# Designing a minibinder for a YraN family protein

The target is a YraN family protein from Alphaproteobacteria.

Target sequence: MARWIWWIMGVMHLICHRIYVRHVKTLSLNRMHSSTSYSKGLFAEFLARMYLRMHGCRIIKSRYITGRNTNRAEIDIIARYKDTLIFIEVKRRNNLQCAWDAITPTQAVRLRRAAETYIITHNWRGDARFDAIMVCGWKIHWIKNAI

Starting binder: MTFKELYEKYKNDPKFSDRDAVLEILENPDKYLEALKEKNNDPELNKEGFKEYLKEALEEGKADFVIEHLKKALGV

Predicted starting complex, target first:
Amino acid sequence: MARWIWWIMGVMHLICHRIYVRHVKTLSLNRMHSSTSYSKGLFAEFLARMYLRMHGCRIIKSRYITGRNTNRAEIDIIARYKDTLIFIEVKRRNNLQCAWDAITPTQAVRLRRAAETYIITHNWRGDARFDAIMVCGWKIHWIKNAI
Amino acid sequence: MTFKELYEKYKNDPKFSDRDAVLEILENPDKYLEALKEKNNDPELNKEGFKEYLKEALEEGKADFVIEHLKKALGV
């Protein structure tokens, strides 16, 4: 039996397998980035948490929910930097130059309420502030003291 | 190994997984972190925070997210 035939078939198998693996990996990465609106929100929040960690913040809580019904409020991320507690709203945008208003007055009232509940419940005695993180694709704009 | 070389290995080697790539980065984080600092003009990036990010991604099965993130951040 010709050893050249076996060698050629082996090489073609490796080439086809590598092409398939590359295609599947590329499609998987693209699907994650192009996911539904809900999945894009989870992507943005995960990216924001990682960005905060990479800048020395400790993530205390994600999606802190307090209150019920019409009094329900949620903070996307609670982080700590030294003696400062940071309450963070994550905003996903198609363009970082769109709408500069990171936090609306209505959202600000709800964020303050939820933050006060957290501070009282955990007897926090240090500084506190409210930040926004705008996410556009893989780009982040961190707006400190957004309220 | 540079991130570009690591990414090419990830793309082309069927036995080299996204988890394998992230573990490689976690084993030698400094050179990848320094590349991120330089490329993004972000010298305040924190090594311990970078390692925590990589560890969380591995625990949550998000190693593919890390690879895409670094690909975009490093312009690969």
């Amino acid at each position: 039996m010709a050893r050249w035939i076996w060698w050629i078939m082996g090489v073609m198998h490796l080439i086809c397998h590598r092409i398939y693996v590359r295609h599947v990996k590329t499609l998987s990465l693209n699907r994650m980035h192009s996911s539904t609106s809900y999945s894009k929100g989870l992507f943005a929040e995960f990216l924001a948490r990682m960005y905060l960690r990479m800048h020395g913040c400790r993530i205390i809580k994600s999606r802190y929910i307090t209150g019920r019904n019409t009094n329900r409020a949620e903070i996307d991320i609670i982080a700590r930097y030294k003696d400062t507690l940071i309450f963070i709203e994550v905003k996903r945008r198609n363009n970082l130059q769109c709408a500069w208003d990171a936090i609306t007055p209505t959202q600000a009232v709800r964020l303050r309420r939820a933050a006060e509940t957290y501070i009282i419940t955990h007897n926090w005695r240090g500084d506190a502030r409210f930040d926004a993180i705008m996410v556009c694709g893989w780009k982040i704009h961190w707006i400190k003291n957004a309220i | 190994m540079t991130f570009k070389e690591l990414y090419e290995k990830y793309k082309n080697d069927p036995k080299f997984s996204d988890r394998d790539a992230v573990l490689e980065i976690l084993e030698n984080p400094d050179k990848y972190l320094e590349a991120l600092k330089e490329k993004n003009n972000d010298p305040e990036l924190n090594k311990e925070g970078f390692k925590e990010y990589l560890k969380e991604a591995l625990e949550e099965g998000k190693a593919d997210f890390v690879i895409e993130h670094l690909k975009k951040a490093l312009g690969v």

Every structure here is modeled, so each effect on binding is a prediction rather than a measurement.

## The loop beside the target's H55

Is this binder improved by D42H? It appears so: predicted binding is stronger. In the loop before helix 4, D42 hydrogen-bonds to the target's H55 and rests against it, whereas H42 has no lasting target contact. The binder shifts, so that Y10 leaves target K25 and L45 leaves target H55. In exchange, E52, A57 and K62 settle against target R53, F46 and F43, respectively. The gain probably comes from this new seating. D42H becomes the current lead.

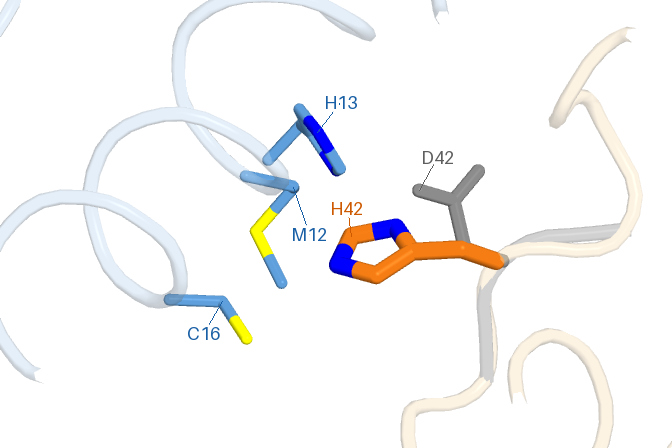
D42H near target M12, H13 and C16, with the old side chain gray, the new one orange and target residues blue. Each close-up shows one of several predicted models, with close polar atoms joined by dashes; the text counts only contacts that most of the models share.

Is predicted binding preserved, improved or reduced following H42D+E44D? Reduced. D42 recovers its hydrogen bond to target H55, and loop residue 44, which only grazed target M54, now grazes H55 too. Binder F65, E68 and H69 gain contact with target W138, but the new contacts of E52, A57 and K62 disappear. This largely undoes the previous shift, suggesting that the seating matters more than the hydrogen bond, although E44D may contribute. The current lead keeps H42 and E44.

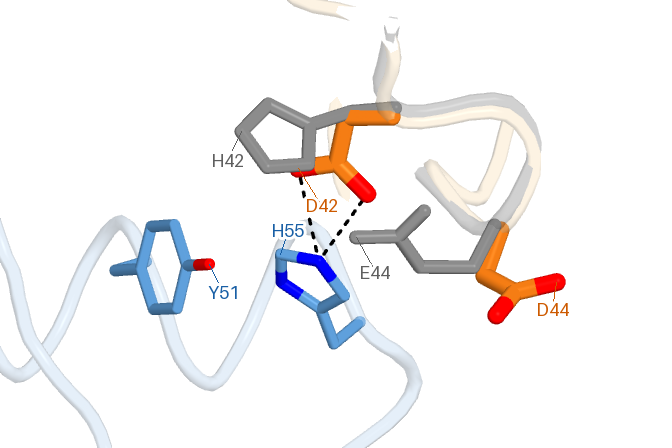
H42D+E44D beside target Y51 and H55.

## Helix 4 and its neighbors

Would you expect E52W to loosen this binder's hold on the target? Yes, the modeled hold loosens sharply. In helix 4, E52 lies against target R53, a natural partner for an acidic side chain. With tryptophan there, the binder has no reliable placement. Removing the charge and adding a bulky ring could each be responsible, and E52 stays.

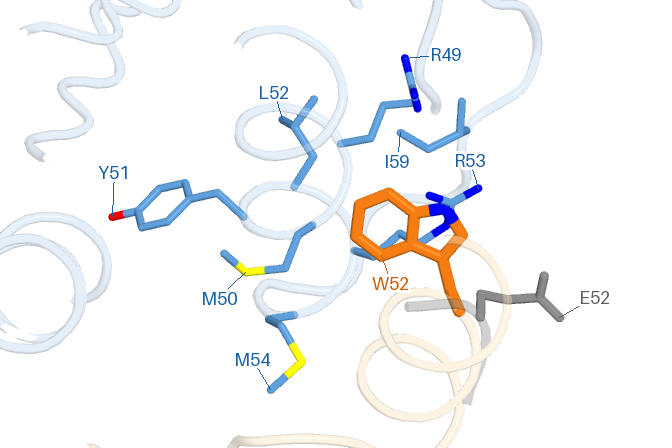
E52W with nearby target residues, including R49, M50, R53 and M54.

Does F50E make this a better binder? It appears not; predicted binding is much worse. F50, also in helix 4, presses against target M54, and the variant finds no dependable binding position. Aromatic rings pair well with methionine, so the likely cost is putting a charge into a nonpolar contact. F50 is retained.

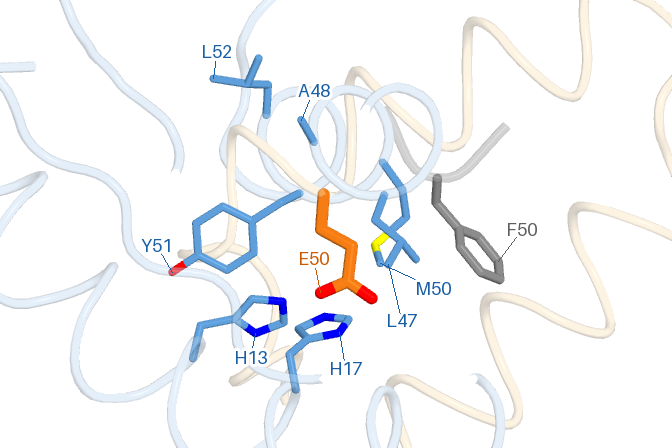
F50E with surrounding target residues, including L47, M50 and Y51.

Does E60P+F65L preserve, improve or reduce predicted binding? It greatly reduces it. E60 in helix 4 only brushes target R49, while F65 in helix 5 nestles against target F43, F46 and L47. The variant cannot be placed with confidence. Proline may distort helix 4, and leucine offers less surface than phenylalanine, but this pair cannot separate the two effects. Neither change is kept.

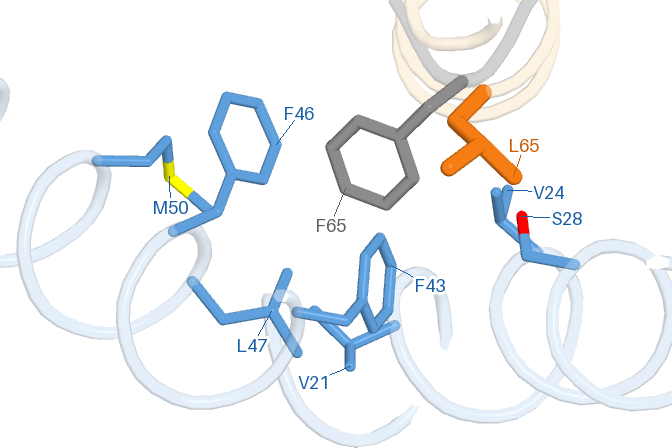
F65L near target F43, F46, L47 and M50.

Would you expect G49P to weaken the hold? Yes, it is predicted to weaken severely. G49 in helix 4 just skims target R53 and M54, and with proline the model settles on no clear arrangement. Proline restricts the backbone and cannot donate a helical hydrogen bond, so it may disturb the segment that presents binder F50. Glycine remains.

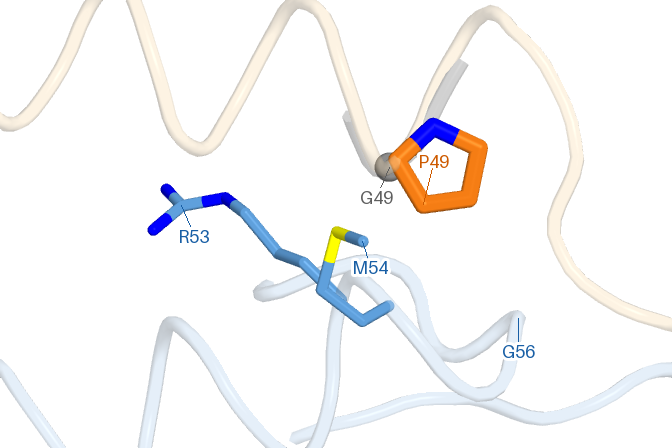
G49P beside target R53, M54 and G56.

Is the binder improved by E56L? It appears not; computed binding falls steeply. E56 does two jobs from helix 4, leaning on target F46 and forming salt bridges with target R49 and R53. Leucine could supply nonpolar contact but cannot pair with either arginine, which plausibly explains why the variant has no convincing docked position. E56 stays.

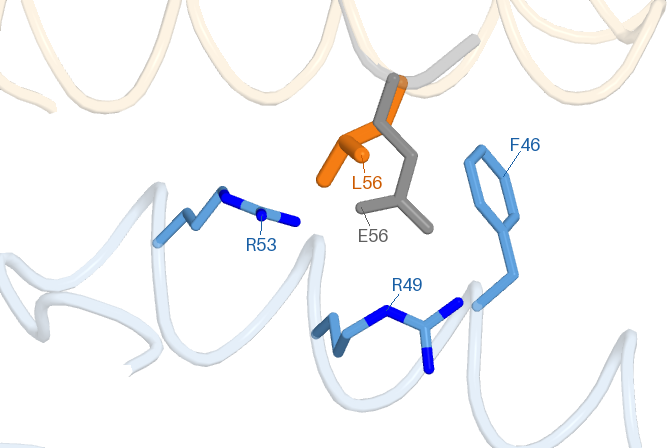
E56L facing target F46, R49 and R53.

## Helix 5 and the loop at residue 44

Is modeled binding preserved, improved or reduced following K72E? Reduced, and by a wide margin. K72 in helix 5 has no stable target contact in the current lead, yet reversing its charge leaves the binder without a reliable placement. The contacts do not explain this, and the change is dropped.

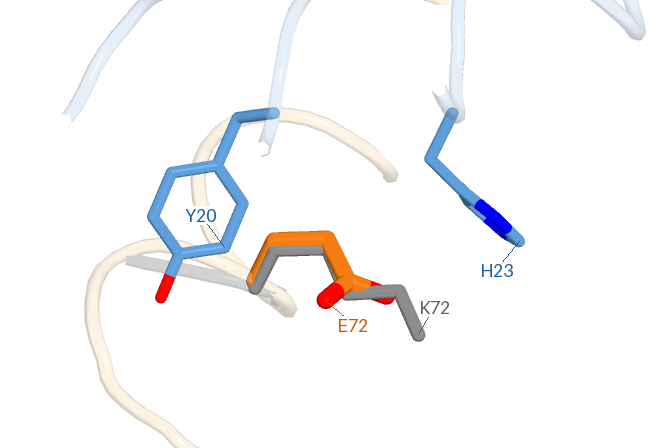
K72E near target Y20 and H23.

Would you expect E44A to loosen the binder's grip? Yes, the predicted grip is far looser. Loop residue E44 makes only glancing contact with target M54, too little to explain why the variant's position becomes uncertain. The glutamate may help shape the loop, and it is retained.

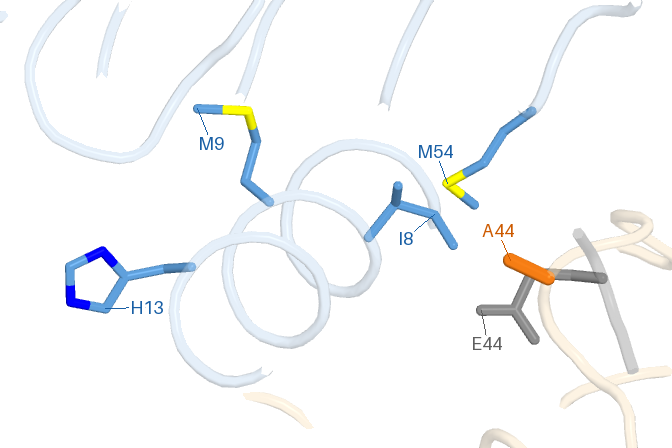
E44A with target I8, M9, H13 and M54.

Does A73L improve this binder? It appears not; modeled binding is much poorer. A73 in helix 5 has no persistent target contact, and the leucine variant yields no trustworthy complex. A larger side chain might crowd the binder's own helices, but the contacts offer no explanation. Alanine stays.

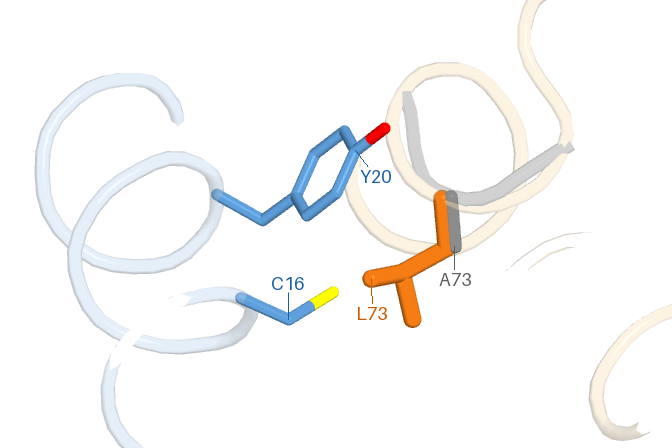
A73L near target C16 and Y20.

Is predicted binding preserved, improved or reduced following E68A+K72R? Improved. Neither helix 5 residue touches the target steadily beforehand. Afterward the binder shifts: R72 lies against target W138, A68 grazes it, and F65 reaches it too. Arginine's flat, positively charged tip suits a tryptophan ring, though the individual effects of the two changes are unknown. Both enter the current lead.

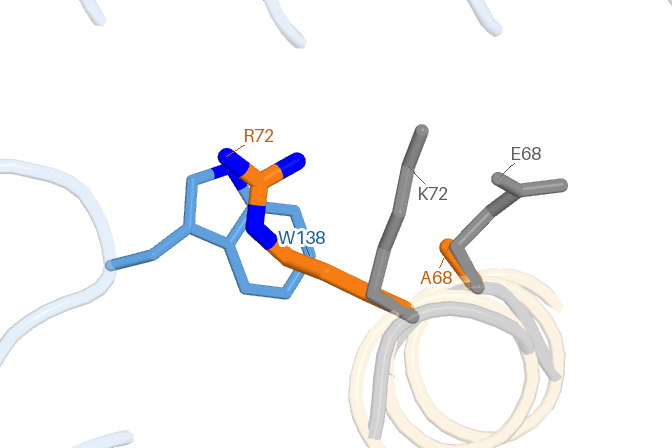
E68A+K72R beside target W138.

Would you expect F65L alone to loosen the hold? No, the computed hold tightens. F65 contacts target F43, F46, L47 and W138, while L65 keeps the two phenylalanines and trades the others for target Y38. As the binder shifts, A68 and H69 close onto target W138, although K62 comes near the like-charged target R49. The smaller nonpolar side chain may let helix 5 sit more snugly.

This result casts suspicion on the proline in E60P+F65L, with the caveat that positions 68 and 72 have changed since then. F65L joins the current lead.

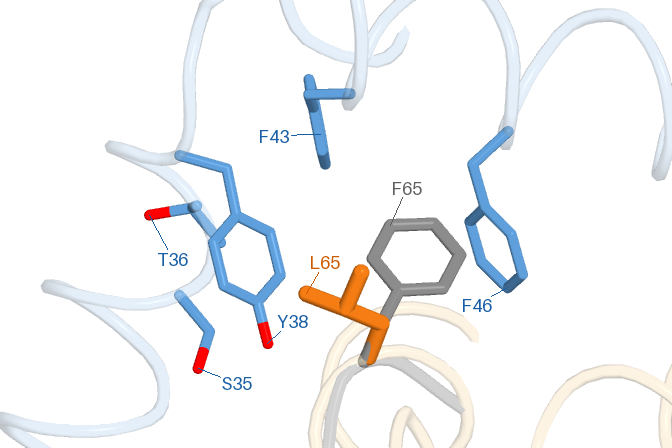
F65L among target S35, T36, Y38, F43 and F46.

## Outlying positions and the W138 patch

Is this binder improved by D18E? It appears not; predicted binding is about the same. Position 18 in helix 2 makes no regular target contact with either side chain. The binder moves in the model, but keeping the charge at a site outside the interface seems to matter little. The current lead retains D18.

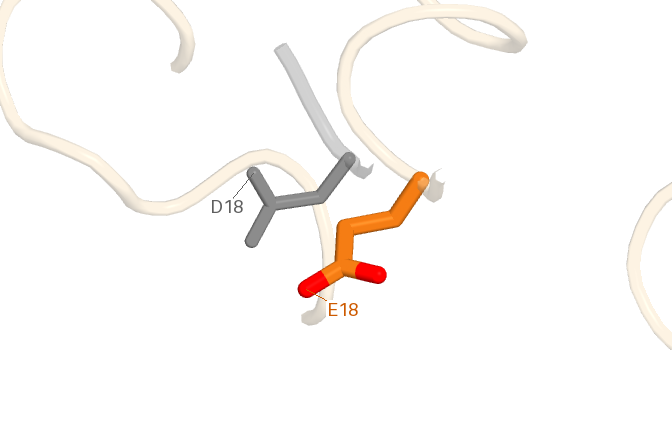
D18E, with no target residue close enough to be drawn.

Does H69Q preserve, improve or reduce modeled binding? It reduces it drastically. H69 in helix 5 rests against target M50 and W138, and the glutamine variant has no well-defined position on the target. Glutamine can form hydrogen bonds as histidine does, but lacks the flat ring that probably suits these two neighbors. H69 stays.

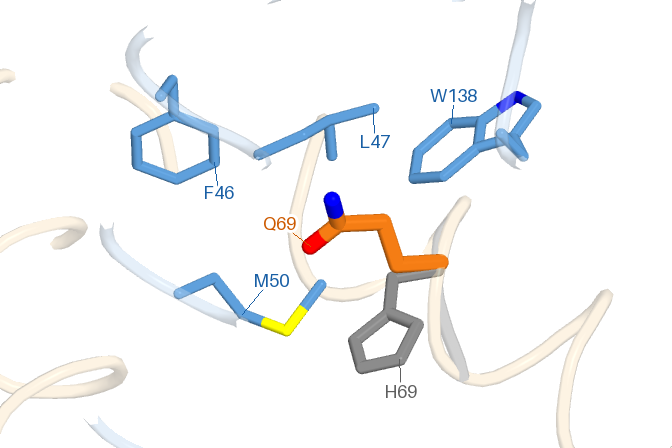
H69Q near target F46, L47, M50 and W138.

Would you expect P29A+A68E to loosen the hold? No, it is predicted to tighten. Position 29 in helix 3 has no steady target contact before or after, and position 68 lies against target W138 as either alanine or glutamate. The binder shifts, but these contacts do not reveal which change helps. Since E68 returns without a net cost, alanine there appears dispensable. Both changes are carried into the current lead.

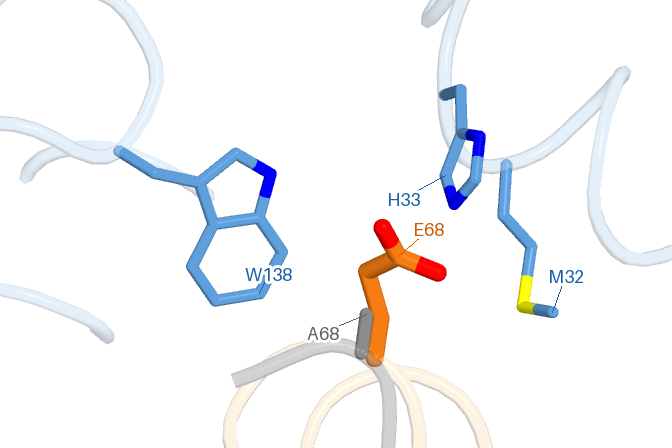
A68E beside target M32, H33 and W138.

Does D13Q+L36E give a better binder? It appears not; predicted binding drops sharply. Loop residue D13 makes a backbone hydrogen bond to target K25, and L36 in helix 3 lightly touches target M54. The variant has no credible placement. Glutamine might alter the loop's shape, or glutamate might disrupt nonpolar packing around position 36. Neither is tested alone, and both are discarded.

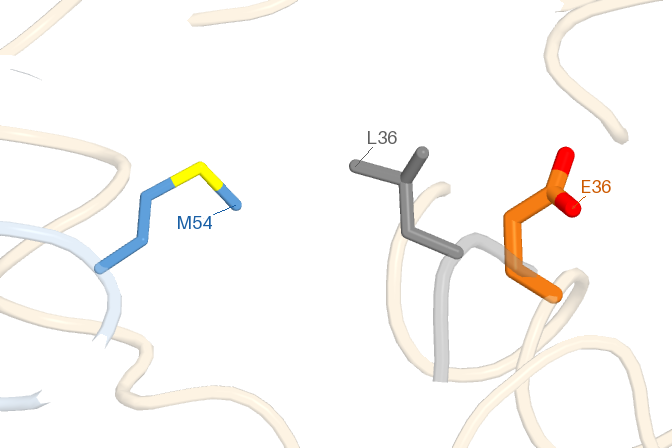
L36E near target M54.

Is computed binding preserved, improved or reduced following L36H+K71P? Heavily reduced. L36 again gives up its light touch on target M54, while K71 has no lasting target contact to lose. The model cannot position this variant reliably. Proline probably disrupts helix 5, and this second polar replacement of L36 hints that leucine matters, but neither effect is isolated. The current lead is unchanged.

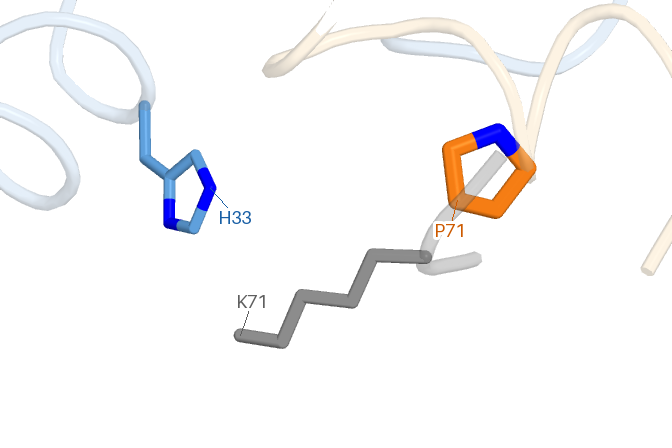
K71P near target H33.

## What the target wants from a binder

The best design overall carries P29A+D42H+F65L+K72R, with E68 back as it began. It is predicted to bind far better than the starting binder, and its interface is modeled with confidence.

Final binder: MTFKELYEKYKNDPKFSDRDAVLEILENADKYLEALKEKNNHPELNKEGFKEYLKEALEEGKADLVIEHLKRALGV

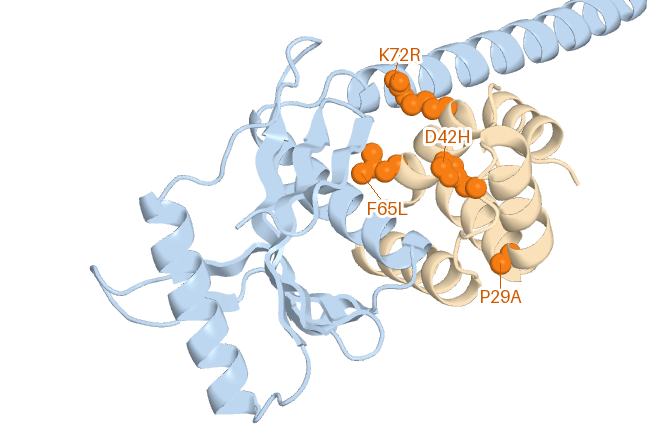
The final complex, with the target pale blue, the binder pale orange and side chains that differ from the start as orange spheres.

The predictions favor nonpolar and aromatic side chains against the target's F43, F46, M50 and M54. Binder L45 and F50 cover M54, Y53 spans F46 and M50, and A57 meets F46. L65 fits against F43 and F46, outperforming phenylalanine in the one direct comparison.

Target R49 and R53 favor acidic partners: binder E56 bridges both, and E60 pairs with R49. At target W138, the favored arrangement has the ring of binder H69 alongside R72 and E68.

Hydrogen bonds complete the modeled interface. Binder Y10, D13 and F16 form backbone bonds to target K25, N12 bonds to target R22, and N46 pairs backbone to backbone with target M54. Position 42 fares better as histidine, even without a bond to target H55.

The predictions argue against new prolines in helices 4 and 5, a charge at binder position 50, leucine at 56, tryptophan at 52, glutamine at 69 and, less certainly, polar residues at 36. They also warn against assuming that a residue with little target contact is free to change, since E44A, K72E and A73L each bring a large predicted loss.